# Substitutions in a nanobody designed against CheW

Target, chemotaxis protein CheW from Rhodoblastus sp.: MSFEPSRMSSEAPRAAANALDGYFSIKVADDVFGLPVTRVQTIFRIGPVTRAPGGPRDIVGLVNLRGKIVTAVSLRRRLGLKAEGDGPGSLAIGIEHAGEAFALLVDEIGDVLSLAPDTTVAPPPHIARGRAKFAAAYHRVAGTLMPLLNIDAVFDFTEDR

Starting nanobody (VHH): QVKLEESGGGSVQTGGSLRLTCAASGRNFRPLIMGWFRQAPGKEREFVSGINWNDGGTGYADSVKGRFTISRDNAKNTVDLQMNSLKPEDTAIYYCAALVGVRGSDVIEIQLYWGQGTQVTVSS

Modelled complex:
């Protein structure tokens, strides 16, 4: 049985992530985030949504990803923005977090960008309180500021107040 | 399926040069990032160099900066690693790696592929 030879040791994925320092640019309303390419499993448009009333507001429901039911999370809602673009046909990114697959709904996904470590900058001084936790770092890109998405925070639905 | 095939490895003396090539082949895929890793006996596989397919941005491990140059040919789906001023500590198996988007019927899969490796030996 050779189906596992393509899967490298745990050291190789860490080295690959360090080596392949690339980020998808993702857009939500007027915000653009960097998302490590090594964290993206799939890109697809969602089909029918099975809603889960009474759950966290930022969870849109359950969607089918190639026969697997996954939780759909709206990045717009996580950022405290108007709830839009969360129905069938919406763009989603398949991401694994803590052994569970999620569909992260975004408005657009762009090309892969190279973000050099020496372009890292300090967080802006006036970030809205509820949104600072969703940025893991900030980079200066072509004269503008690009936050890197804090994936762990996006999928952490524990209370934070 | 995507296949990565390395070529250009071999033996040289200290101070010599080698050029490695990695060719990606397959159907319905697009490279996102391609690069090189190496593994010396008894050591972990380590990053050598990578190139962003979209914007041509490059990265290098500190141990090879200024000596190695990575380049790509988008039409051929190849990357090259020009290795100059080689040292005995560059002796290793060099692996090509590619992070690619593979188009399925209704989804794009982001997948990491590895080549089988090519030996580089630098003698004193």
């Amino acid at each position: 049985m050779s189906f596992e030879p393509s899967r490298m040791s745990s050291e190789a994925p860490r080295a690959a992530a360090n080596a392949l320092d690339g980020y998808f640019s993702i857009k939500v309303a007027d915000d653009v985030f960097g998302l490590p390419v090594t964290r993206v499993q799939t890109i697809f448009r969602i089909g029918p949504v099975t809603r889960a009333p009474g759950g966290p507001r930022d969870i849109v429901g359950l969607v089918n990803l190639r026969g697997k039911i996954v939780t759909a999370v709206s990045l717009r809602r996580r950022l405290g923005l108007k709830a839009e673009g969360d129905g069938p046909g919406s763009l989603a990114i398949g991401i694994e977090h803590a052994g569970e697959a999620f569909a992260l709904l975004v408005d657009e996904i762009g090309d892969v960008l190279s973000l050099a470590p020496d372009t890292t900058v300090a967080p802006p001084p006036h970030i809205a309180r509820g949104r600072a936790k969703f940025a893991a770092a900030y980079h200066r890109v072509a004269g503008t500021l690009m936050p890197l998405l804090n994936i762990d925070a996006v999928f952490d639905f524990t209370e934070d107040r | 399926q995507v296949k990565l095939e390395e070529s250009g490895g071999g033996s040289v003396q200290t101070g010599g040069s080698l050029r490695l090539t990695c060719a990606a082949s397959g159907r319905n895929f697009r490279p996102l990032i391609m690069g090189w890793f190496r593994q010396a006996p008894g050591k972990e596989r380590e990053f050598v160099s990578g190139i962003n397919w979209n914007d041509g941005g490059t990265g290098y491990a500190d141990s090879v900066k200024g000596r190695f140059t990575i380049s790509r040919d988008n039409a051929k789906n190849t990357v090259d690693l020009q290795m100059n001023s080689l040292k005995p500590e560059d002796t290793a198996i060099y692996y090509c790696a590619a992070l690619v988007g593979v188009r399925g019927s209704d989804v794009i899969e982001i997948q990491l592929y590895w080549g089988q490796g090519t030996q580089v030996t630098v003698s004193s």

The site on CheW comprised strand residues (F24, Q41 to F44, L65, D111 to L113), helical residues (including P13, A16 to A19, V37 and T38) and loop residues (L20 to G22, V40, R66, S114). In the starting model, the binder's CDR3 ran alongside target Q41 to F44 and reached R66. CDR1 and CDR2 gathered around target V112, and the framework met target A16 and A19.

All structures and binding changes were computed, not measured in the lab. Each step modified the running best, initially the starting nanobody, and was compared with it. Numbering is sequential along each chain and follows no antibody scheme.

## CDR3 along the target strand

Step 1 changed I to T at position 110 in CDR3, and the predicted advantage went to the running best by a wide margin. Binder I110 had rested against target V40 and Q41 and formed a main-chain hydrogen bond with Q41. The variant could not be placed reliably on the target. Threonine keeps the branched shape but is smaller and polar, which suggests that this spot needed more hydrophobic surface.

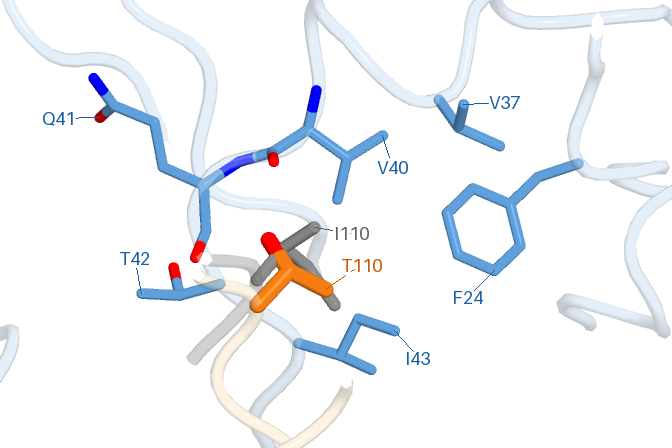
I to T at position 110 near target V40 and Q41, with the variant laid onto the earlier pose (old side chain gray, new one orange, target residues blue). Here and below, any dashes link polar atoms that lie close in one sampled model; only those that persist from model to model count as bonds in the text.

Step 2, I to Y at position 110, gave what was likely a much poorer binder. The nanobody adopted another pose, in which Y110 lay against target A12, P13 and I43 and its backbone paired with I43 instead of Q41. The large ring was probably hard to fit into the space isoleucine had filled. I110 was kept.

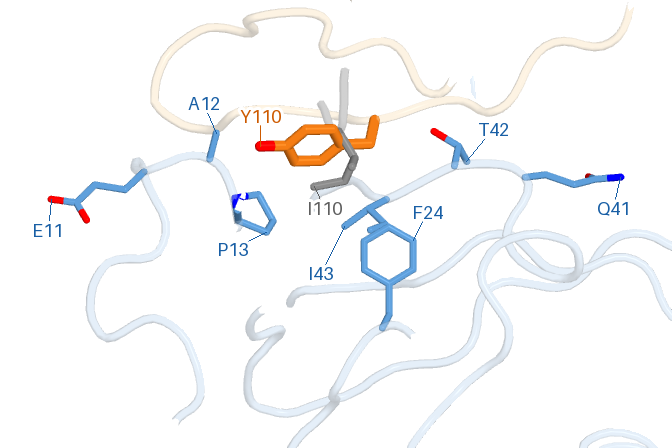
I to Y at position 110, with target A12, P13, Q41 and I43.

Step 3 changed L to V at position 99, also in CDR3, and the two designs were predicted to bind about equally. The shorter valine still touched target V37, so this hydrophobic contact apparently tolerated either size. New contacts from binder I33 to target G22 and from binder I110 to target F24 brought no net benefit, and L99 stayed.

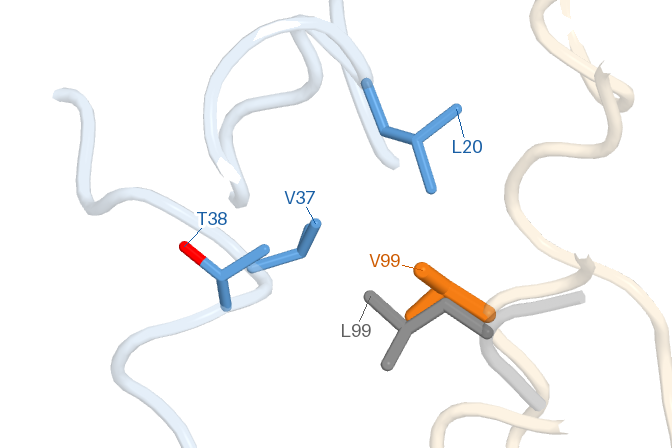
L to V at position 99, with target L20, V37 and T38.

For the binder carrying G to D at position 104 (step 4), modelled association was favored over the running best. This CDR3 glycine had made no consistent contact, whereas aspartate formed a salt bridge with target R66. Binder V107 also gained a contact with target L65. A second carboxylate, alongside binder E109, plausibly suited the positively charged arginine. The variant became the running best.

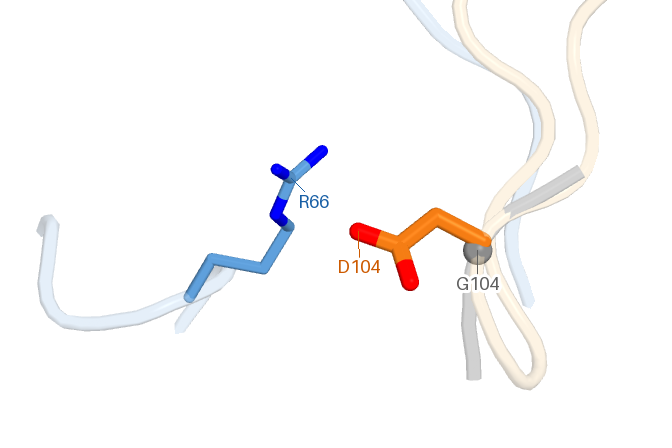
G to D at position 104, with target R66.

## CDR1 and the base of CDR3

Step 5, I to L at position 33 in CDR1, lowered predicted binding and was not retained. Isoleucine had lain against target L20, and leucine touched G22 and V37 as well. The contacts therefore did not explain the loss, although the different branching may have fitted less well. Touching more of the target was not in itself a benefit.

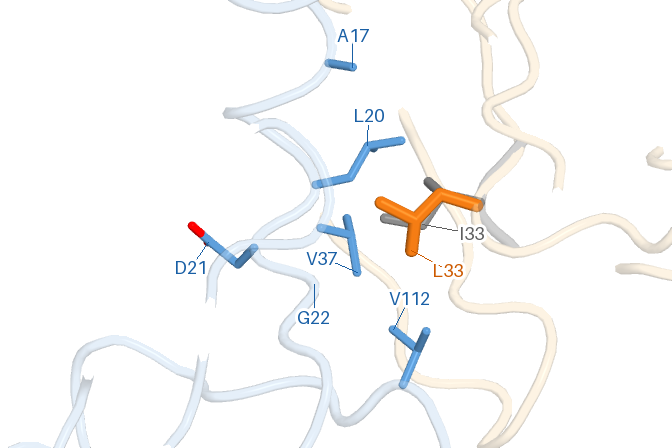
I to L at position 33, with target L20, G22 and V37.

Step 6, L to I at position 112 near the end of CDR3, left the modelled hold on the target about as it was. Neither side chain contacted CheW consistently in this comparison, in keeping with a neutral exchange between similar residues. Binder L112 was kept.

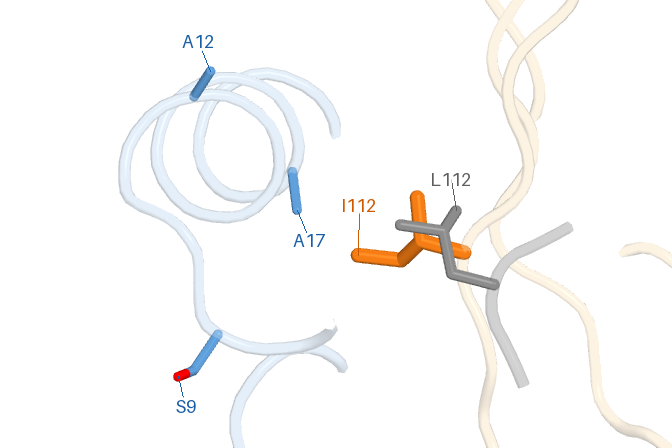
L to I at binder position 112, with target S9, A12 and A17.

## The binder loops around target R66 and S114

Step 7 changed E to R at position 109 in CDR3, and the predicted advantage lay strongly with the running best. Binder E109 had leaned against target R66 and formed a salt bridge with it. The variant had no dependable docked position. The charge reversal removed the partner of R66 and presumably set two positive groups against each other.

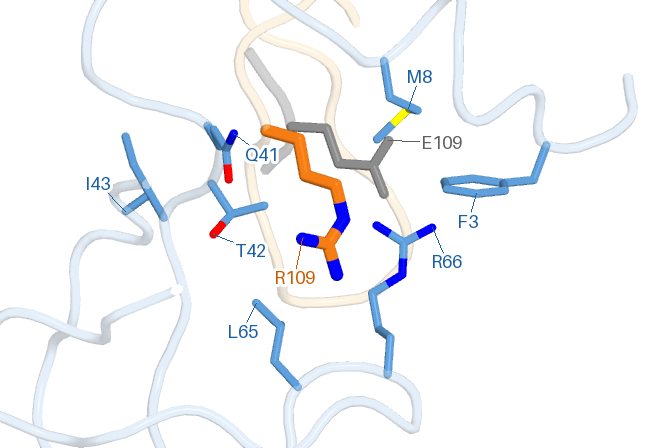
E to R at position 109 near target T42 and R66, with the variant laid onto the earlier pose.

Step 8 combined D to H at position 55 with E to W at position 109, likely making a poorer binder. In CDR2, D55 had hydrogen bonded to the side chain and backbone of target S114. H55 instead bonded to the backbone of target V112 and touched L113. W109 met target T42 in place of the R66 salt bridge, and the pose shifted. Either lost polar interaction could have mattered, and neither substitution was kept.

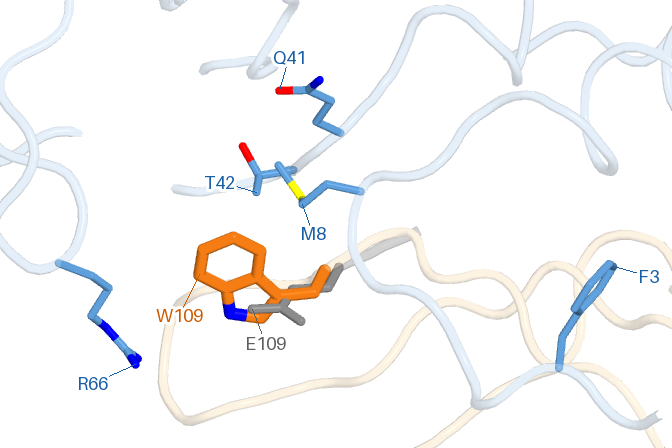
E to W at position 109, with target Q41, T42 and R66.

Step 9 paired E to L at position 109 with Q to F at position 111, and the variant was predicted to bind far more weakly. No reliable complex emerged. Binder Q111 had made no lasting contact, while leucine at 109 could not replace the salt bridge to target R66. Loss of the charge was a plausible cause, but an effect of the phenylalanine could not be excluded. The pair was dropped.

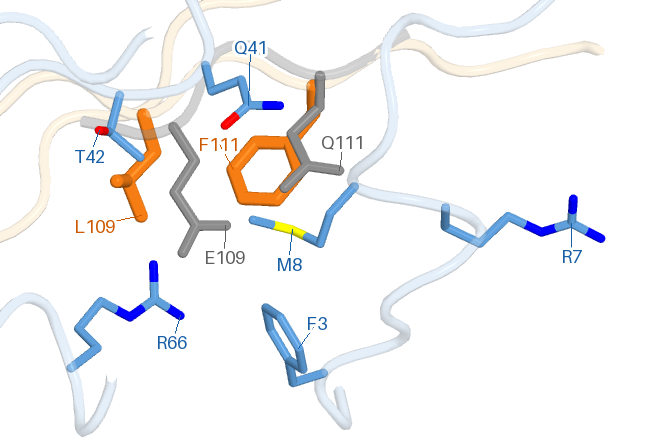
E to L at position 109 and Q to F at position 111 near target Q41, T42 and R66, with the variant laid onto the earlier pose.

With V to I at position 107 and E to D at position 109 (step 10), computed association was favored over the running best. Binder I107 touched the same target residues as valine had: T42, F44, L65 and R66. D109 kept the salt bridge to R66, although its shorter side chain no longer rested along the arginine. Fuller hydrophobic packing or a better placed carboxylate may have helped, but the two were not separated. Both were carried forward.

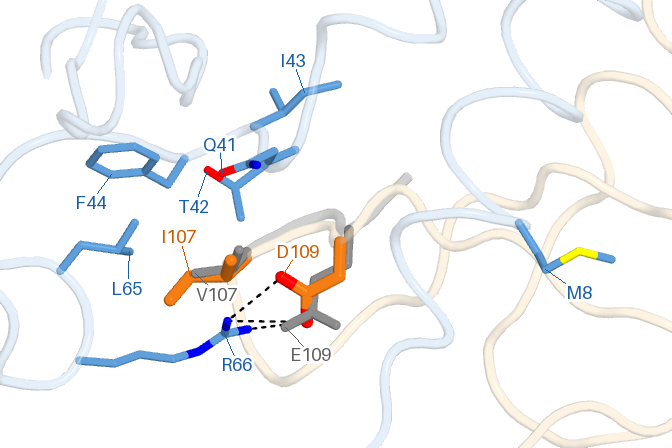
V to I at position 107 and E to D at position 109, with target T42, F44, L65 and R66.

Step 11, N to E at position 52 in CDR2, sharply decreased predicted binding. Binder N52 had hydrogen bonded to the backbone of target V112 and to S114. E52 touched S114 and bonded to its backbone, but the pose moved. Binder N54 lost its contacts with target D111 and V112, and binder D55 lost its bond to the S114 side chain, although binder F47 gained target L20. Glutamate is longer and lacks the amide donor of asparagine, so it probably disrupted the whole network. N52 was kept.

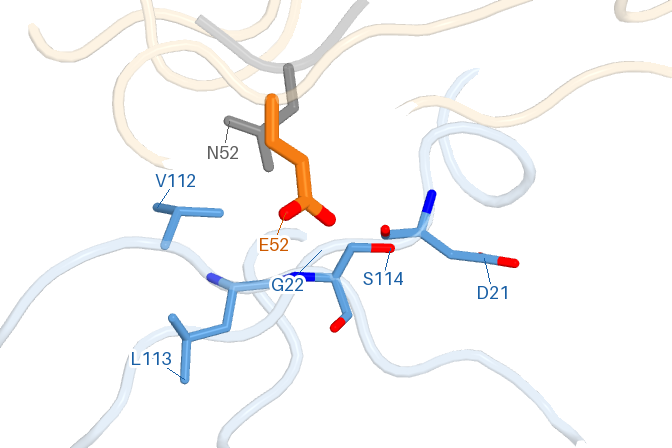
N to E at position 52, with target V112, L113 and S114.

Step 12, L to R at position 32 in CDR1, left the modelled hold much looser. Binder L32 had covered target V112. Arginine found no regular partner, and the nanobody docked differently. A long, charged side chain seemed ill suited to this hydrophobic contact, and L32 remained.

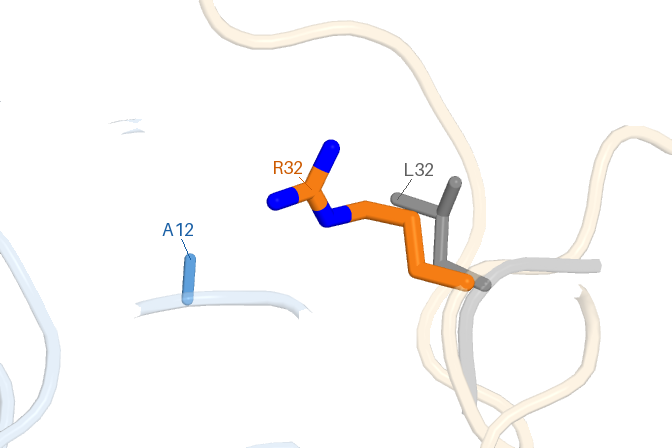
L to R at position 32, with target A12 and the old binder laid onto the new pose.

Step 13 changed D to H at position 109, and the running best held a large predicted advantage. Histidine touched target T42 but made no salt bridge with R66, and binder L112 lost a contact with target P13. Every variant without an acid at 109 had now fared worse, which pointed to the negative charge as the feature that mattered. D109 was kept.

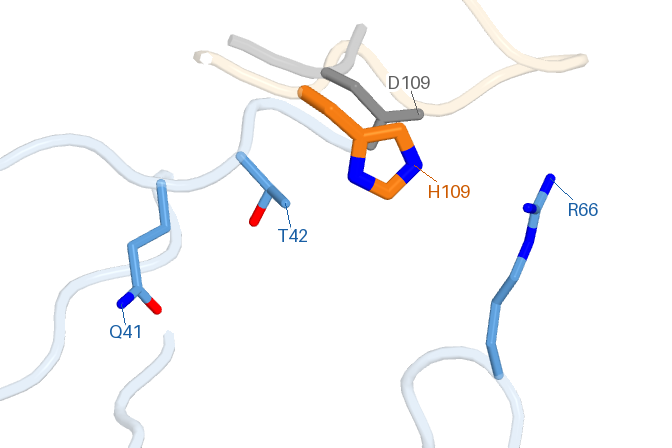
D to H at position 109, with target Q41, T42 and R66.

## The surfaces around target L20 and D111

Step 14, L to R at position 99, gave what was likely a better binder. Leucine had touched target V37. Arginine lay against target L20 and T38 and hydrogen bonded to the L20 backbone. Binder I33 gained contacts with target D21 and V112, while binder F37 lost target A16 and binder L112 lost target P13. Arginine can pack with its aliphatic stem while donating hydrogen bonds from its tip, which may explain why it did better than leucine or valine. R99 entered the running best.

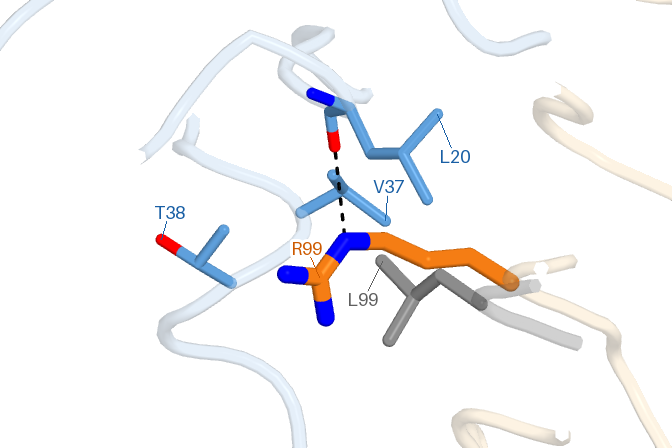
L to R at position 99, with target L20, V37 and T38.

Step 15 combined N to G at position 54 with S to G at position 105, and predicted binding was about the same. In CDR2, G54 gave up the contact that asparagine had made with target D111. Position 105 in CDR3 did not engage the target with either residue. Neither side chain appeared essential, though opposing effects could have cancelled. The running best was unchanged.

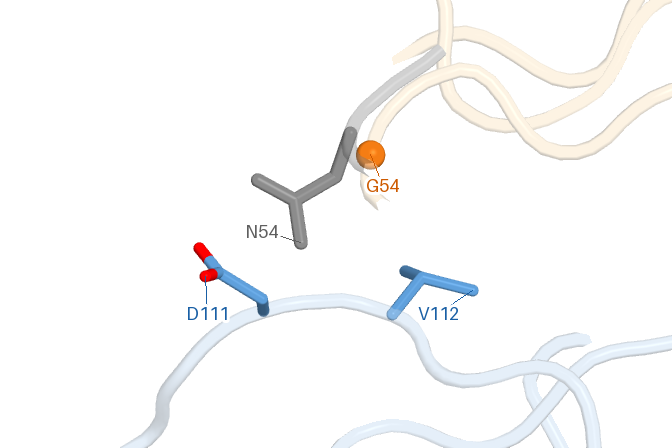
N to G at position 54, with target D111 and V112.

For the binder with W to M at position 53 and Y to F at position 113 (step 16), modelled association was favored over the running best. Neither position, in CDR2 and CDR3 respectively, held a persistent target contact before or after. Elsewhere, binder F37 gained target A16 and A17, and binder R99 gained a hydrogen bond to the A17 backbone. The effect was presumably indirect, perhaps through the seating of the loops, and could not be assigned to one substitution. Both were retained.

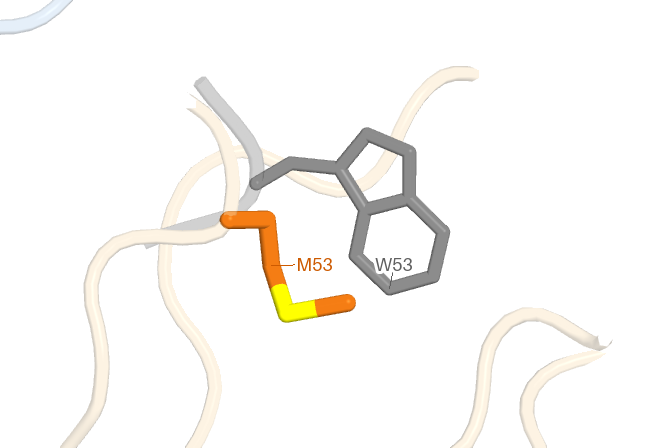
W to M at position 53, with no target residue close enough to be drawn.

Step 17, D to S at position 55 with R to D at position 99, decreased predicted binding. Binder S55 lost the hydrogen bonds and packing that aspartate had made with target S114. D99 still touched target V37 but no longer reached L20, and a carboxylate could not donate arginine's hydrogen bonds to the backbones of A17 and L20. Binder I33 lost target D21, binder N54 moved its hydrogen bond from target V112 to D111, and binder F37 gained target A19. Either substitution could have caused the decline, and neither was kept.

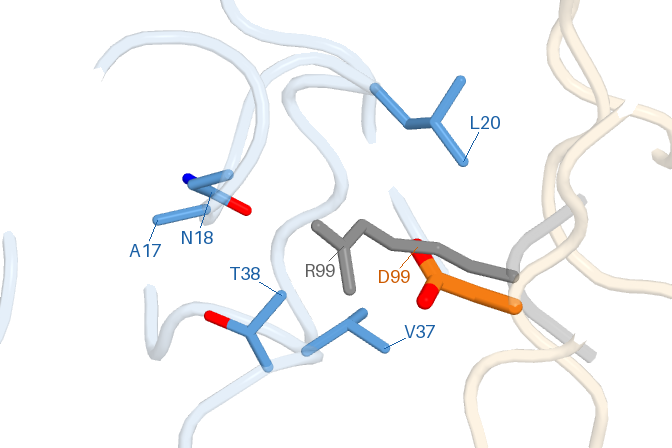
R to D at position 99, with target A17, L20 and V37.

## The complete interface

The overall best design came from step 16: QVKLEESGGGSVQTGGSLRLTCAASGRNFRPLIMGWFRQAPGKEREFVSGINMNDGGTGYADSVKGRFTISRDNAKNTVDLQMNSLKPEDTAIYYCAARVGVRDSDIIDIQLFWGQGTQVTVSS

It differed from the start by M53, R99, D104, I107, D109 and F113. It was predicted to bind far better than the starting nanobody, with a confidently modelled interface. That model also showed a salt bridge from binder R30 to target D111, and contacts from framework R45 and W114 to target P13, none of them probed by substitution.

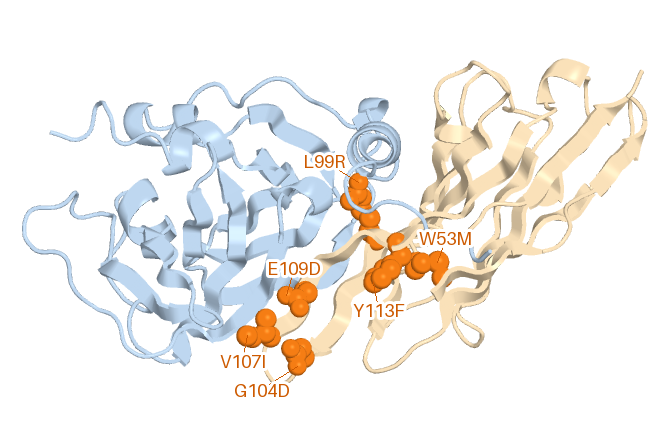
The final complex, with the target in pale blue, the binder in pale orange and side chains that differ from the start as orange spheres.

## What the target favors

Along the CheW strand, the predictions favored a CDR3 whose backbone at 108 and 110 paired with target I43 and Q41. They favored isoleucine at 110, against target F24 and V40, and a branched hydrophobic residue at 107, against target F44 and L65. Target R66 was best met by acids at both 104 and 109.

Around target V112 and S114, the predictions favored leucine at binder position 32, isoleucine at 33 and asparagine at 52. Aspartate at 55 also appeared useful, although it was only replaced in combination with other changes. Near target A17 and L20, arginine at 99 was preferred, apparently because it could both pack and donate hydrogen bonds to the backbone. M53 and F113 were favored as a pair, without direct contact.

The predictions disfavored any non-acidic residue tried at 109, threonine or tyrosine at 110, arginine at 32, glutamate at 52 and leucine at 33. Serine at 55 together with aspartate at 99 was also disfavored.